# Substitutions in a minibinder against a DUF523 domain-containing protein

The target was a DUF523 domain-containing protein. Its binding site combined a hydrophobic surface, formed from helices, a short strand and adjoining loops, with several lysines.

Target sequence: MFLISGCLIGINCKYNGSNNKNREVVELVKKGLAVPFCPEQLGGLPTPRYASEIQQGSGEDVLEGRARVINQIGQDVTENFKRGAEEALKLAKILGTKFAILKSKSPSCGYGKIYDGSFSGVLVNGNGVTAALFLKNGIKVITEKDEIKKSLSFN

The starting design was a helical minibinder of 64 residues: MRFEDTGISRLELYRLLKGMFEQQAQDPNYGTDPDIARYFNLIKRLYELLEAKDEEGFLAVLRQ

Modelled complex:
Amino acid sequence: MFLISGCLIGINCKYNGSNNKNREVVELVKKGLAVPFCPEQLGGLPTPRYASEIQQGSGEDVLEGRARVINQIGQDVTENFKRGAEEALKLAKILGTKFAILKSKSPSCGYGKIYDGSFSGVLVNGNGVTAALFLKNGIKVITEKDEIKKSLSFN
Amino acid sequence: MRFEDTGISRLELYRLLKGMFEQQAQDPNYGTDPDIARYFNLIKRLYELLEAKDEEGFLAVLRQ
């Protein structure tokens, strides 16, 4: 069993109240057991909400208290992102999850690339807050941009 | 695996899963999108087993 960002299967949990439904992801997940979640909602953020970006760091830096998460109107949502990651990790542990499919570039779910905090579309190397916590705890992370079929076969 | 081995309370996980289900039961796609309905019925099944204190039933769903 694995975790998946709920927007990838069509749940309207994206910050703007829409989704990122990916039919390839849906077809692969139909062949196995996956639990959808949204760490930003688990952290107590509403839907819809303002978009957020990590400031001057990565998800690892946020977890260690070296960086913050700020939304587009300047509100500090760092604790919501950390709480959401911790709640998602609880879910992963009880489900015995070794593997998660997370939404690319997200300040919570992004793996390998995230936005730089300027709200200008600039990407940098780094992980979102939830992705960073999962990796720290031995949970493999991929995104909808990866070769998901090959990654699932390694289970 | 047993719940106590994870360090996570049954009640806390129940609240988490039920909250996820209730939030998404308001989504207009829930009743019309079988992909969404499938995953939400899974979440519902999981938290109902926690409510019933049925640890073996809960773990059996995870082993499918």
């Amino acid at each position: 069993m694995f975790l998946i960002s709920g927007c990838l299967i069509g749940i309207n949990c994206k910050y703007n109240g829409s989704n990122n439904k990916n039919r390839e992801v849906v077809e692969l997940v139909k062949k196995g057991l996956a639990v959808p979640f949204c760490p930003e909602q688990l952290g107590g953020l509403p839907t819809p909400r303002y978009a957020s970006e990590i400031q001057q760091g990565s998800g690892e830096d946020v977890l260690e208290g070296r960086a913050r998460v700020i939304n587009q109107i300047g509100q500090d949502v760092t604790e919501n992102f950390k709480r959401g990651a911790e709640e998602a990790l609880k879910l992963a542990k009880i489900l015995g999850t070794k593997f998660a499919i997370l939404k690319s570039k997200s300040p919570s779910c992004g793996y390998g690339k995230i936005y730089d905090g300027s709200f200008s579309g600039v990407l940098v190397n780094g992980n979102g807050v939830t992705a960073a916590l999962f990796l720290k705890n031995g949970i493999k992370v991929i995104t909808e941009k990866d070769e998901i079929k090959k990654s699932l076969s390694f289970n | 695996m047993r719940f106590e081995d994870t360090g996570i309370s049954r009640l806390e996980l129940y609240r988490l899963l039920k909250g996820m289900f209730e939030q998404q039961a308001q989504d207009p796609n829930y009743g019309t999108d079988p992909d969404i309905a499938r995953y939400f019925n899974l979440i519902k099944r999981l938290y109902e087993l926690l409510e019933a204190k049925d640890e073996e039933g809960f773990l059996a769903v995870l082993r499918q």

All structures and binding effects described here came from computational prediction rather than measurement. Each design was made from the current lead, initially the starting design, and compared with it. Substitutions always refer to the binder, and target residues are identified as such.

## 1. Met20Arg and Phe40Lys

Met20, in helix 2, lay against target Phe37, Leu42 and Leu91, while Phe40, in helix 4, touched target Ile11. With arginine and lysine in their places, the design was predicted to bind more weakly. No reliable pose emerged. Burying charges against hydrophobic side chains was probably costly, though the two effects could not be separated.

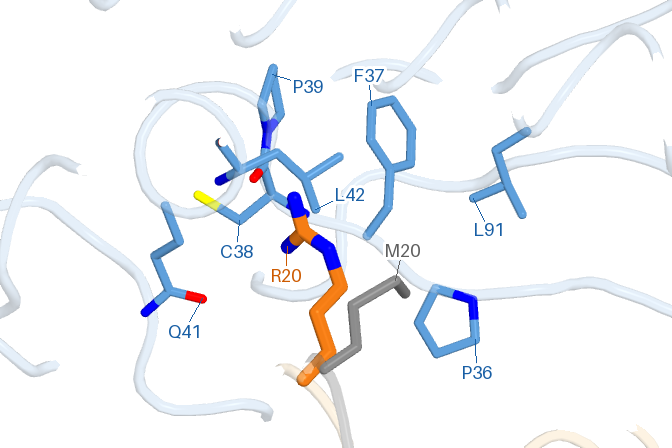
Met20Arg laid onto the earlier pose near target Phe37, Leu42 and Leu91, with the old side chain gray, the new one orange and target residues blue. These views use one predicted model apiece and draw its polar contacts as dashes; the discussion ignores those that don't recur across predictions.

## 2. Leu62Ala

Leu62, in helix 5, contacted target Met1 and Leu95. Shortening it to alanine left predicted affinity about the same. The variant could not be placed with confidence, but the result suggested that the leucine's contacts contributed little.

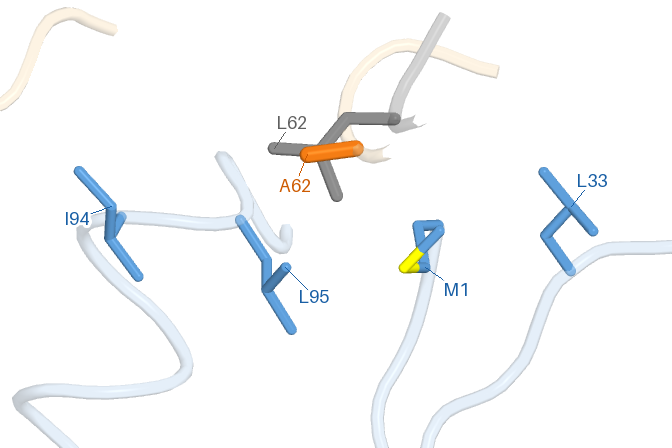
Leu62Ala with target Met1, Leu33, Ile94 and Leu95.

## 3. Asp27Leu

The loop residue Asp27 rested against target Asn12 and hydrogen-bonded to its backbone and side chain. Leucine here was expected to make no appreciable difference to affinity. Its side chain cannot form those bonds, and without a dependable pose the tolerance went unexplained.

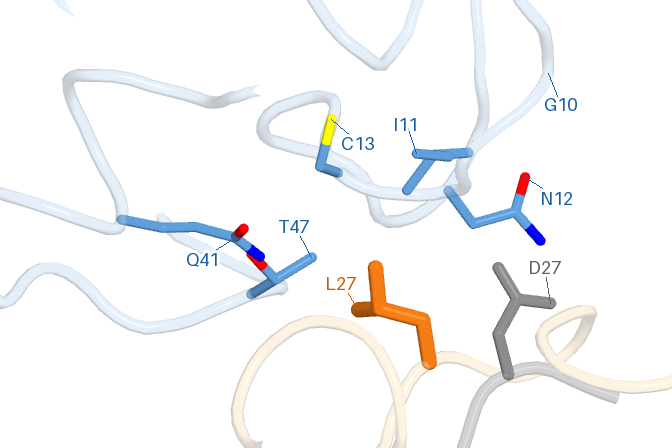
Asp27Leu beside target Gly10, Ile11 and Asn12.

## 4. Arg38Asn

Arg38, in helix 4, lay alongside target Lys30 despite their like charges. Replacing it with asparagine was expected to reduce affinity. The new geometry was uncertain, but asparagine may have been too short to reach the lysine's aliphatic stem.

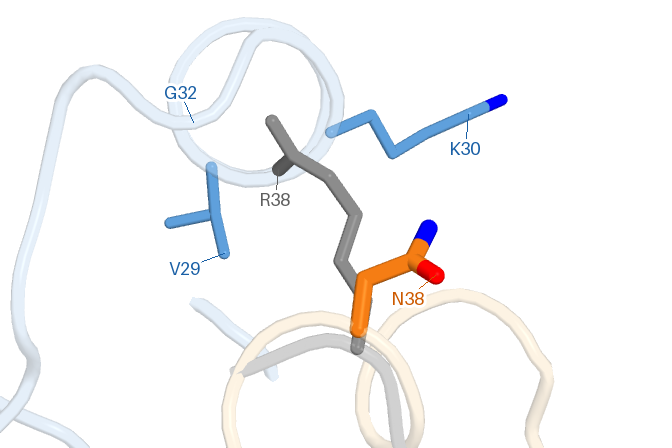
Arg38Asn near target Val29, Lys30 and Gly32.

## 5. Asp33Trp and Phe40Leu

Tryptophan replaced Asp33, a loop residue salt-bridged to target Lys21, and leucine replaced Phe40, which touched target Ile11. Weaker binding was predicted, with no well-defined pose. Loss of the salt bridge was a plausible cause, although the pairing isolated neither substitution.

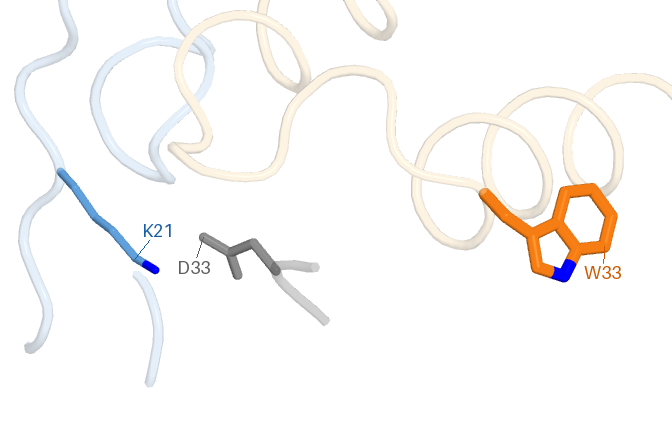
Asp33Trp laid onto the earlier pose beside target Lys21.

## 6. Glu12Thr and Tyr39Leu

Glu12, in helix 2, formed a salt bridge with target Lys90 while lying near the like charge of target Glu87. Tyr39, in helix 4, covered target Ile9, Val29, Ala34 and Pro36. The double substitution was predicted to bind more weakly. Its placement was unreliable, so the lost charge pair and a poorly fitting leucine both remained possible reasons.

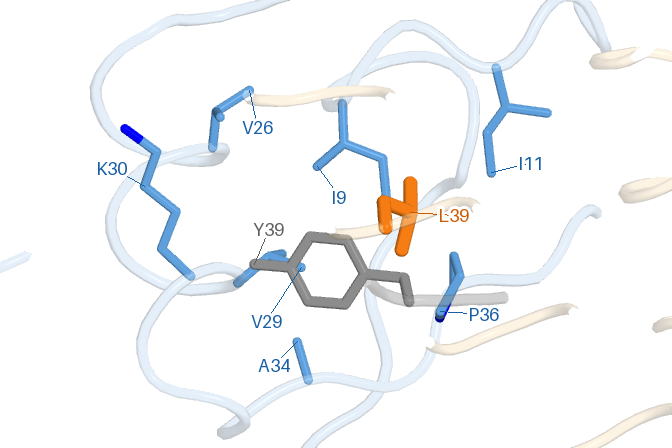
Tyr39Leu among target Ile9, Val29, Ala34 and Pro36.

## 7. Asp35Trp

From helix 4, Asp35 made salt bridges with target Lys21 and Lys30 and touched target Val26. Tryptophan was expected to reduce affinity. No trustworthy pose was available, but a bulky neutral ring probably suited this lysine-flanked position less well than a carboxylate.

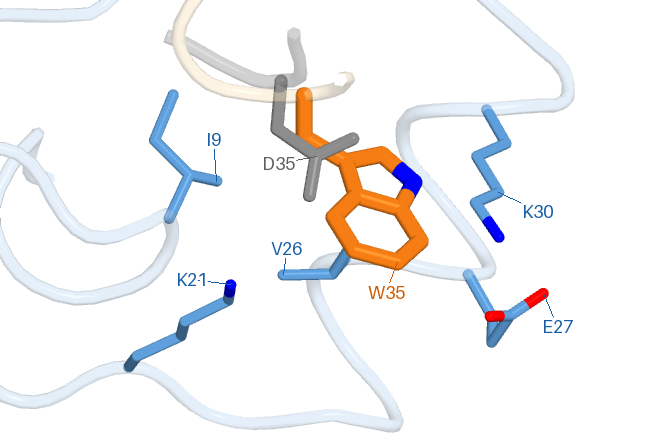
Asp35Trp with target Lys21, Val26 and Lys30.

## 8. Tyr39Ala and Leu62Ala

Alanine replaced both Tyr39, which lay over target Ile9, Val29, Ala34 and Pro36, and Leu62, which met target Met1 and Leu95. This design was predicted to bind more tightly and became the current lead.

Ala39 kept contact with target Pro36, and Ala62 with target Leu95. Along helix 4, binder Leu42 reached target Met1 and binder Ile43 reached target Val35, while Asp35 exchanged its salt bridge to target Lys30 for simple packing. Since Leu62Ala alone had been neutral, Tyr39Ala was the likelier contributor, perhaps letting the helix settle against the target's strand.

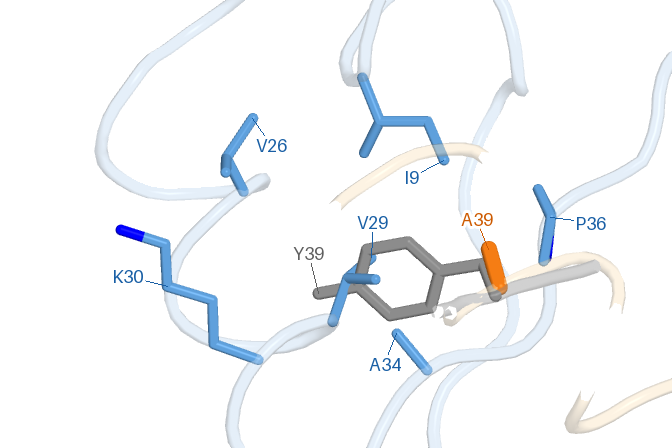
Tyr39Ala facing target Ile9, Val29, Ala34 and Pro36.

## 9. Leu13Ala

Leu13, in helix 2, pressed against target Ile94. With alanine there, the binder was predicted to bind far more tightly, and it took over as the current lead.

Ala13 still touched target Ile94. Binder Leu16 gained contact with target Lys90, and binder Asn29 met target Asn12, forming a hydrogen bond between their backbones. Glu12 no longer sat near target Glu87, although Phe3 lost target Ile94 and Met20 lost target Phe37. Such scattered changes suggested that removing bulk let the whole binder reseat.

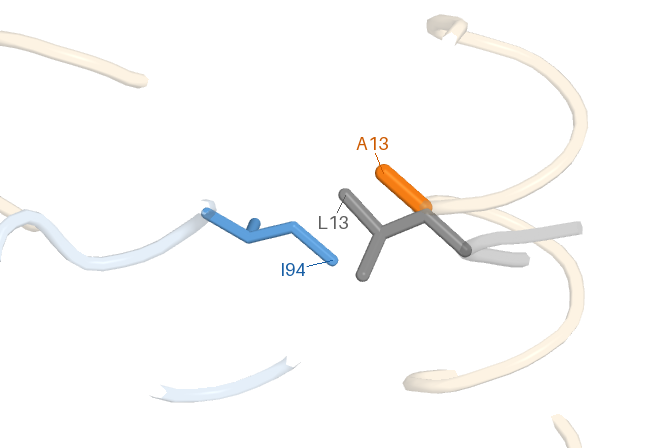
Leu13Ala against target Ile94.

## 10. Asp35Glu and Phe58Ile

In the current lead, Asp35 paired with target Lys21 and touched target Val26, and Phe58, in helix 5, rested on target Ile94. Together, the substitutions were expected to reduce affinity greatly.

Glu35 lay against target Val26 and Lys30 without a salt bridge, and Ile58 made no lasting contact. Binder Asn29 also let go of target Asn12. Either the lost charge pair or the shorter, branched side chain at 58 could have been responsible.

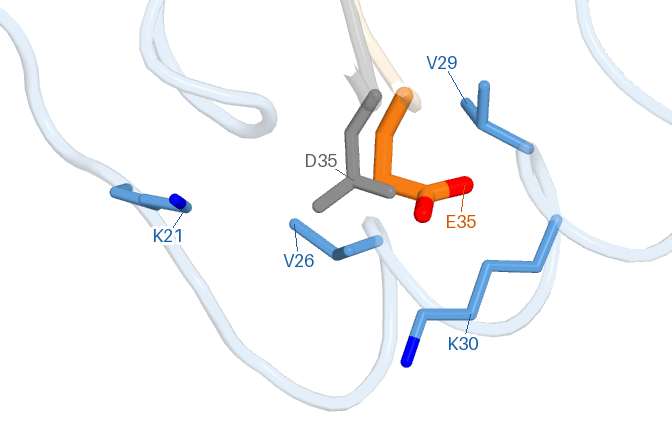
Asp35Glu near target Lys21, Val26 and Lys30.

## 11. Arg38Asp and Phe58Trp

Arg38, beside target Lys30, became aspartate, and Phe58, on target Ile94, became tryptophan. The prediction was for weaker binding. Trp58 reached target Ile94 and Leu95, but Asp38 had no stable partner, and binder Ile36 lost target Ile9. This fitted the idea that position 38 needed length, although the larger ring might also have disturbed the fit.

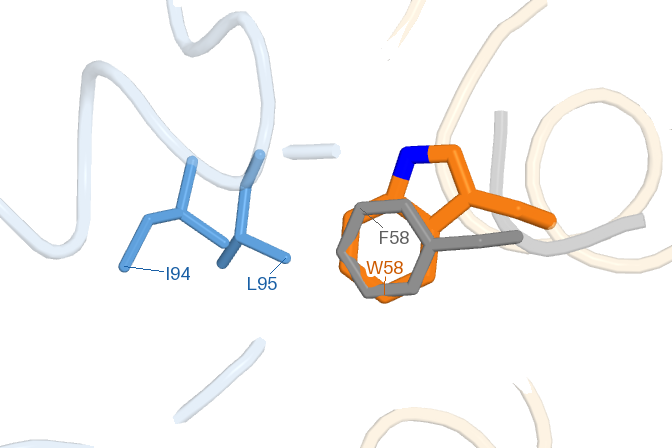
Phe58Trp beside target Ile94 and Leu95.

## 12. Thr6Glu and Asn29Asp

Thr6, in helix 1, touched target Lys93 and Ile94, while Asn29, in helix 3, shared a backbone hydrogen bond with target Asn12. Making both acidic left expected affinity essentially unchanged, and neither substitution was kept.

Glu6 formed a salt bridge with target Lys93, and Asp29 hydrogen-bonded to target Asn12. However, neighbouring binder Tyr30 lost its contacts with target Ile11 and Gln41, so gains and losses may have cancelled.

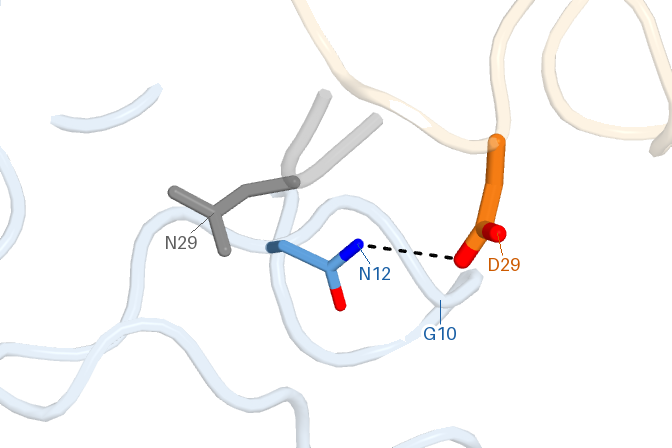
Asn29Asp near target Gly10 and Asn12, with the old binder laid onto the new pose.

## 13. Thr6Glu and Phe40Leu

Glutamate again replaced Thr6 beside target Lys93 and Ile94, now with leucine replacing Phe40, which contacted target Ile11 and Pro36. The combination was expected to enhance affinity, and both substitutions passed into the current lead.

Glu6 paired with target Lys93, whereas Leu40 only grazed the phenylalanine's former partners. Binder Phe3 regained target Ile94, and Met20 regained target Phe37 and Leu42, though Asn29 parted from target Asn12. The salt bridge and restored hydrophobic packing may have acted together, as neither substitution had brought a gain in its earlier pairing.

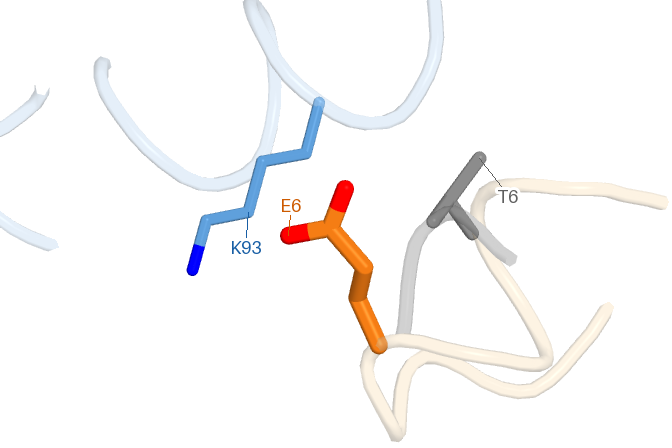
Thr6Glu beside target Lys93, with the old binder laid onto the new pose.

## 14. Glu12Trp and Arg38Glu

Glu12 held a salt bridge to target Lys90, and Arg38 leaned on target Lys30. With tryptophan and glutamate respectively, the design was predicted to bind much more weakly.

Trp12 scarcely reached target Lys90, and Glu38 had no persistent contact. Binder Glu6 lost its bridge to target Lys93, although Asp35 recovered bridges to target Lys21 and Lys30. Weakened pairing with the target helix carrying Lys90 and Lys93 probably contributed, but each substitution's share was unknown.

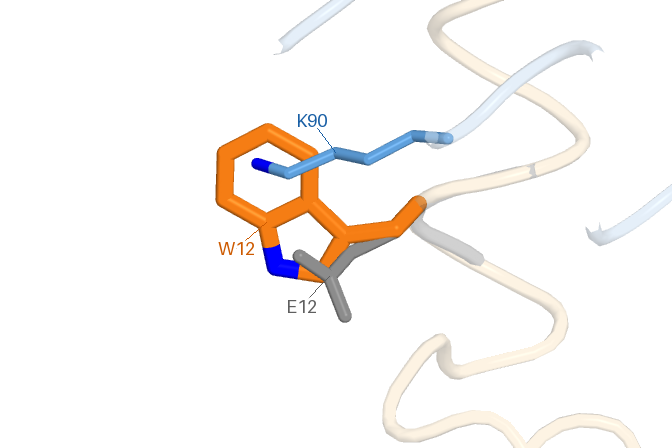
Glu12Trp next to target Lys90.

## 15. Asp35Glu

Asp35, which now touched target Val26 and Lys30 without a salt bridge, was lengthened to glutamate alone. Predicted affinity hardly moved, and aspartate stayed. Glu35 made the same contacts, suggesting that either acid fitted. This pointed toward Phe58Ile as the liability in design 10, although the background had since changed.

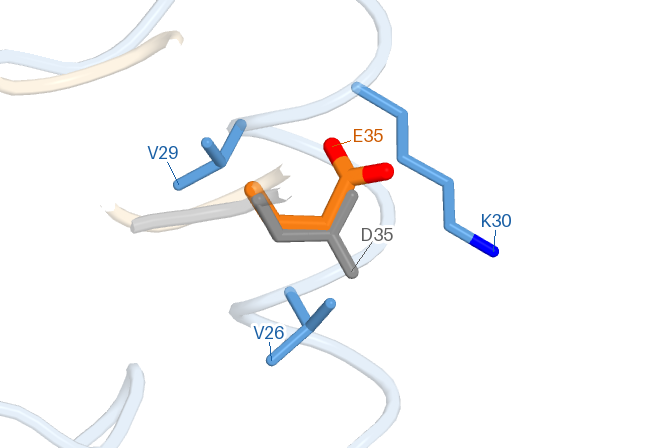
Asp35Glu with target Val26, Val29 and Lys30.

## 16. Ile8Met

Ile8, in the loop between helices 1 and 2, nestled against target Lys90, Lys93 and Ile94. Methionine was expected to reduce affinity. Met8 retained target Lys90 and Ile94 but not Lys93, which also lost its salt bridge to binder Glu6. The branched isoleucine may have helped hold that lysine in position.

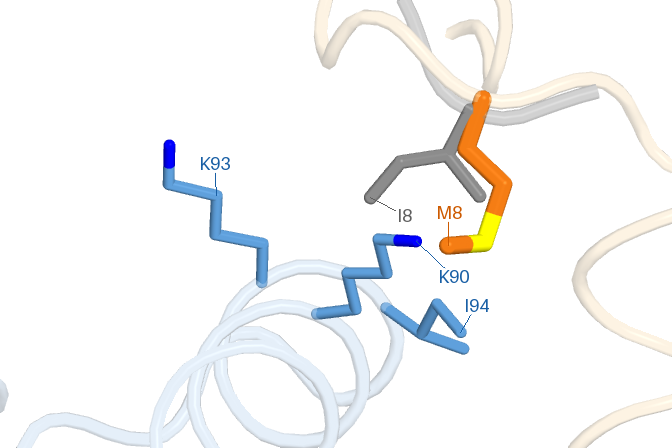
Ile8Met among target Lys90, Lys93 and Ile94.

## 17. Met20Glu and Phe58Leu

Met20 occupied the patch formed by target Phe37, Leu42 and Leu91, while Phe58 now only brushed target Ile94. Far weaker binding was predicted when they became glutamate and leucine. No convincing pose resulted. Stripping water from a charge at position 20 was a likely penalty, as in design 1, but a contribution from Leu58 could not be excluded.

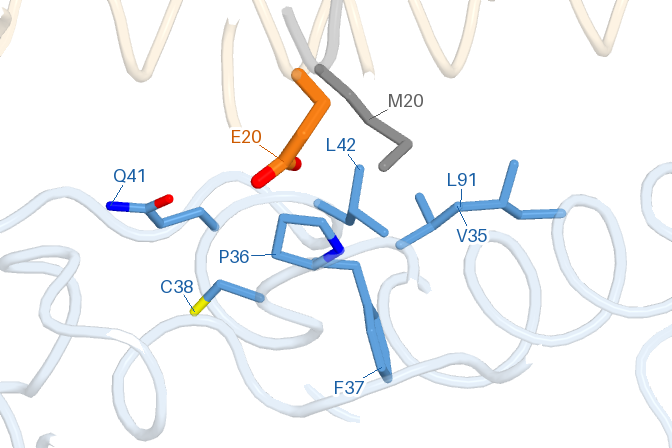
Met20Glu facing target Phe37, Leu42 and Leu91.

## 18. Arg2Lys

Arg2, in helix 1, had no consistent contact with the target. The lysine variant was predicted to bind about as tightly and was not adopted. Lys2 was equally disengaged, which probably explained why exchanging one positive side chain for another mattered little.

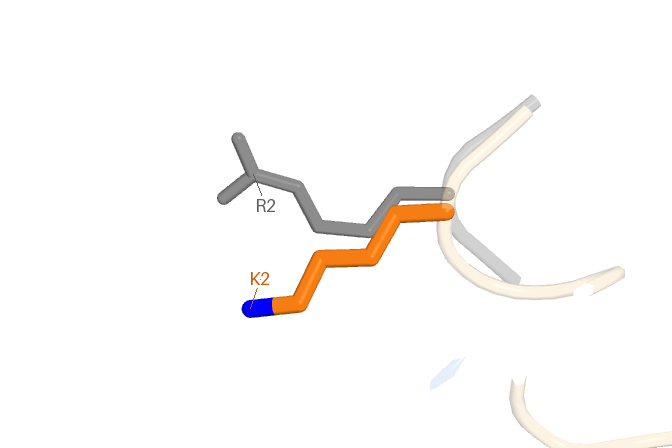
Arg2Lys, with no target residue close enough to be drawn.

## 19. Phe3Tyr and Ile8Glu

Phe3, in helix 1, touched target Ile94, and Ile8 lay against target Lys90, Lys93 and Ile94. Introducing tyrosine and glutamate was expected to reduce affinity. Neither new residue kept a regular contact, and the bridge from binder Glu6 to target Lys93 disappeared. Despite the nearby lysines, this corner seemed to prefer nonpolar packing, though both substitutions could have contributed.

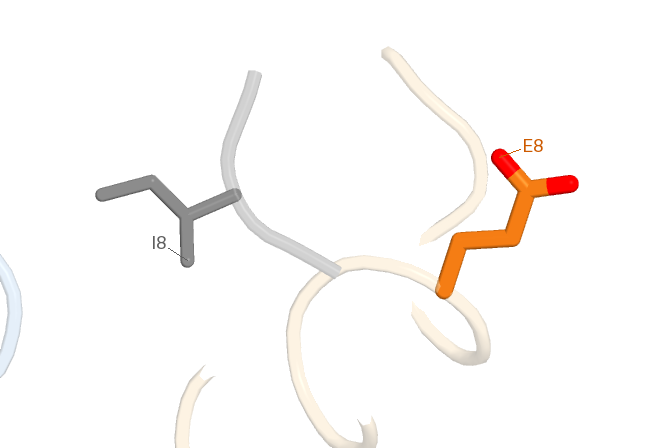
Ile8Glu, with the old binder laid onto the new pose and no target residue near enough to be drawn.

## The best design and what the target wants

Design 13 was the best overall, carrying Thr6Glu, Leu13Ala, Tyr39Ala, Phe40Leu and Leu62Ala. It was predicted to bind far more tightly than the starting design, and its interface was modelled with confidence.

Final sequence: MRFEDEGISRLEAYRLLKGMFEQQAQDPNYGTDPDIARALNLIKRLYELLEAKDEEGFLAVARQ

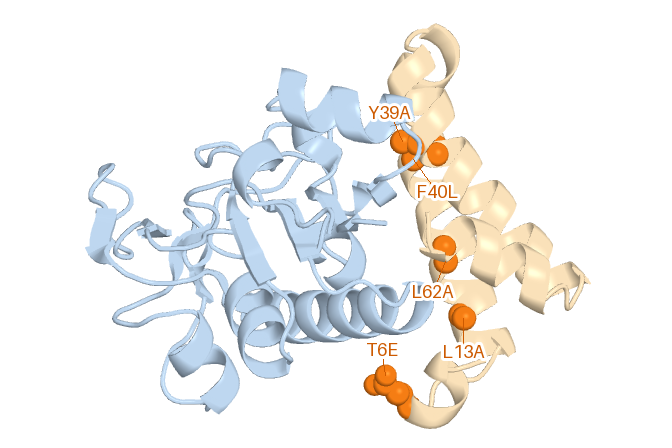
The whole final complex, with the target pale blue, the binder pale orange and the side chains that differ from the start as orange spheres.

The predictions favored a hydrophobic centre without excess bulk. Binder Met20 covered target Phe37, Leu42 and Leu91, binder Phe3 and Ile8 met target Ile94, and binder Ile36 and Ile43 lay on the target's Ile9 to Ile11 loop and its strand, respectively. Alanine was favored at binder position 13, facing target Ile94, and probably at 39, facing target Pro36. Leucine was accommodated at 40 alongside Glu6.

Around that centre, the predictions favored acids facing the target's lysines: binder Glu6 at target Lys93, Glu12 at target Lys90, Asp33 at target Lys21, and either acid at 35 near target Lys30. Much of that evidence came from paired substitutions. A nearby lysine did not always call for an acid, since isoleucine at 8 and arginine at 38 fared better than every design that replaced them.

Binder positions 2, 27 and 62 tolerated the substitutions tried. The predictions argued against tryptophan at 35 and shorter side chains at 38 and, less directly, against charge at 20 or replacing Phe58.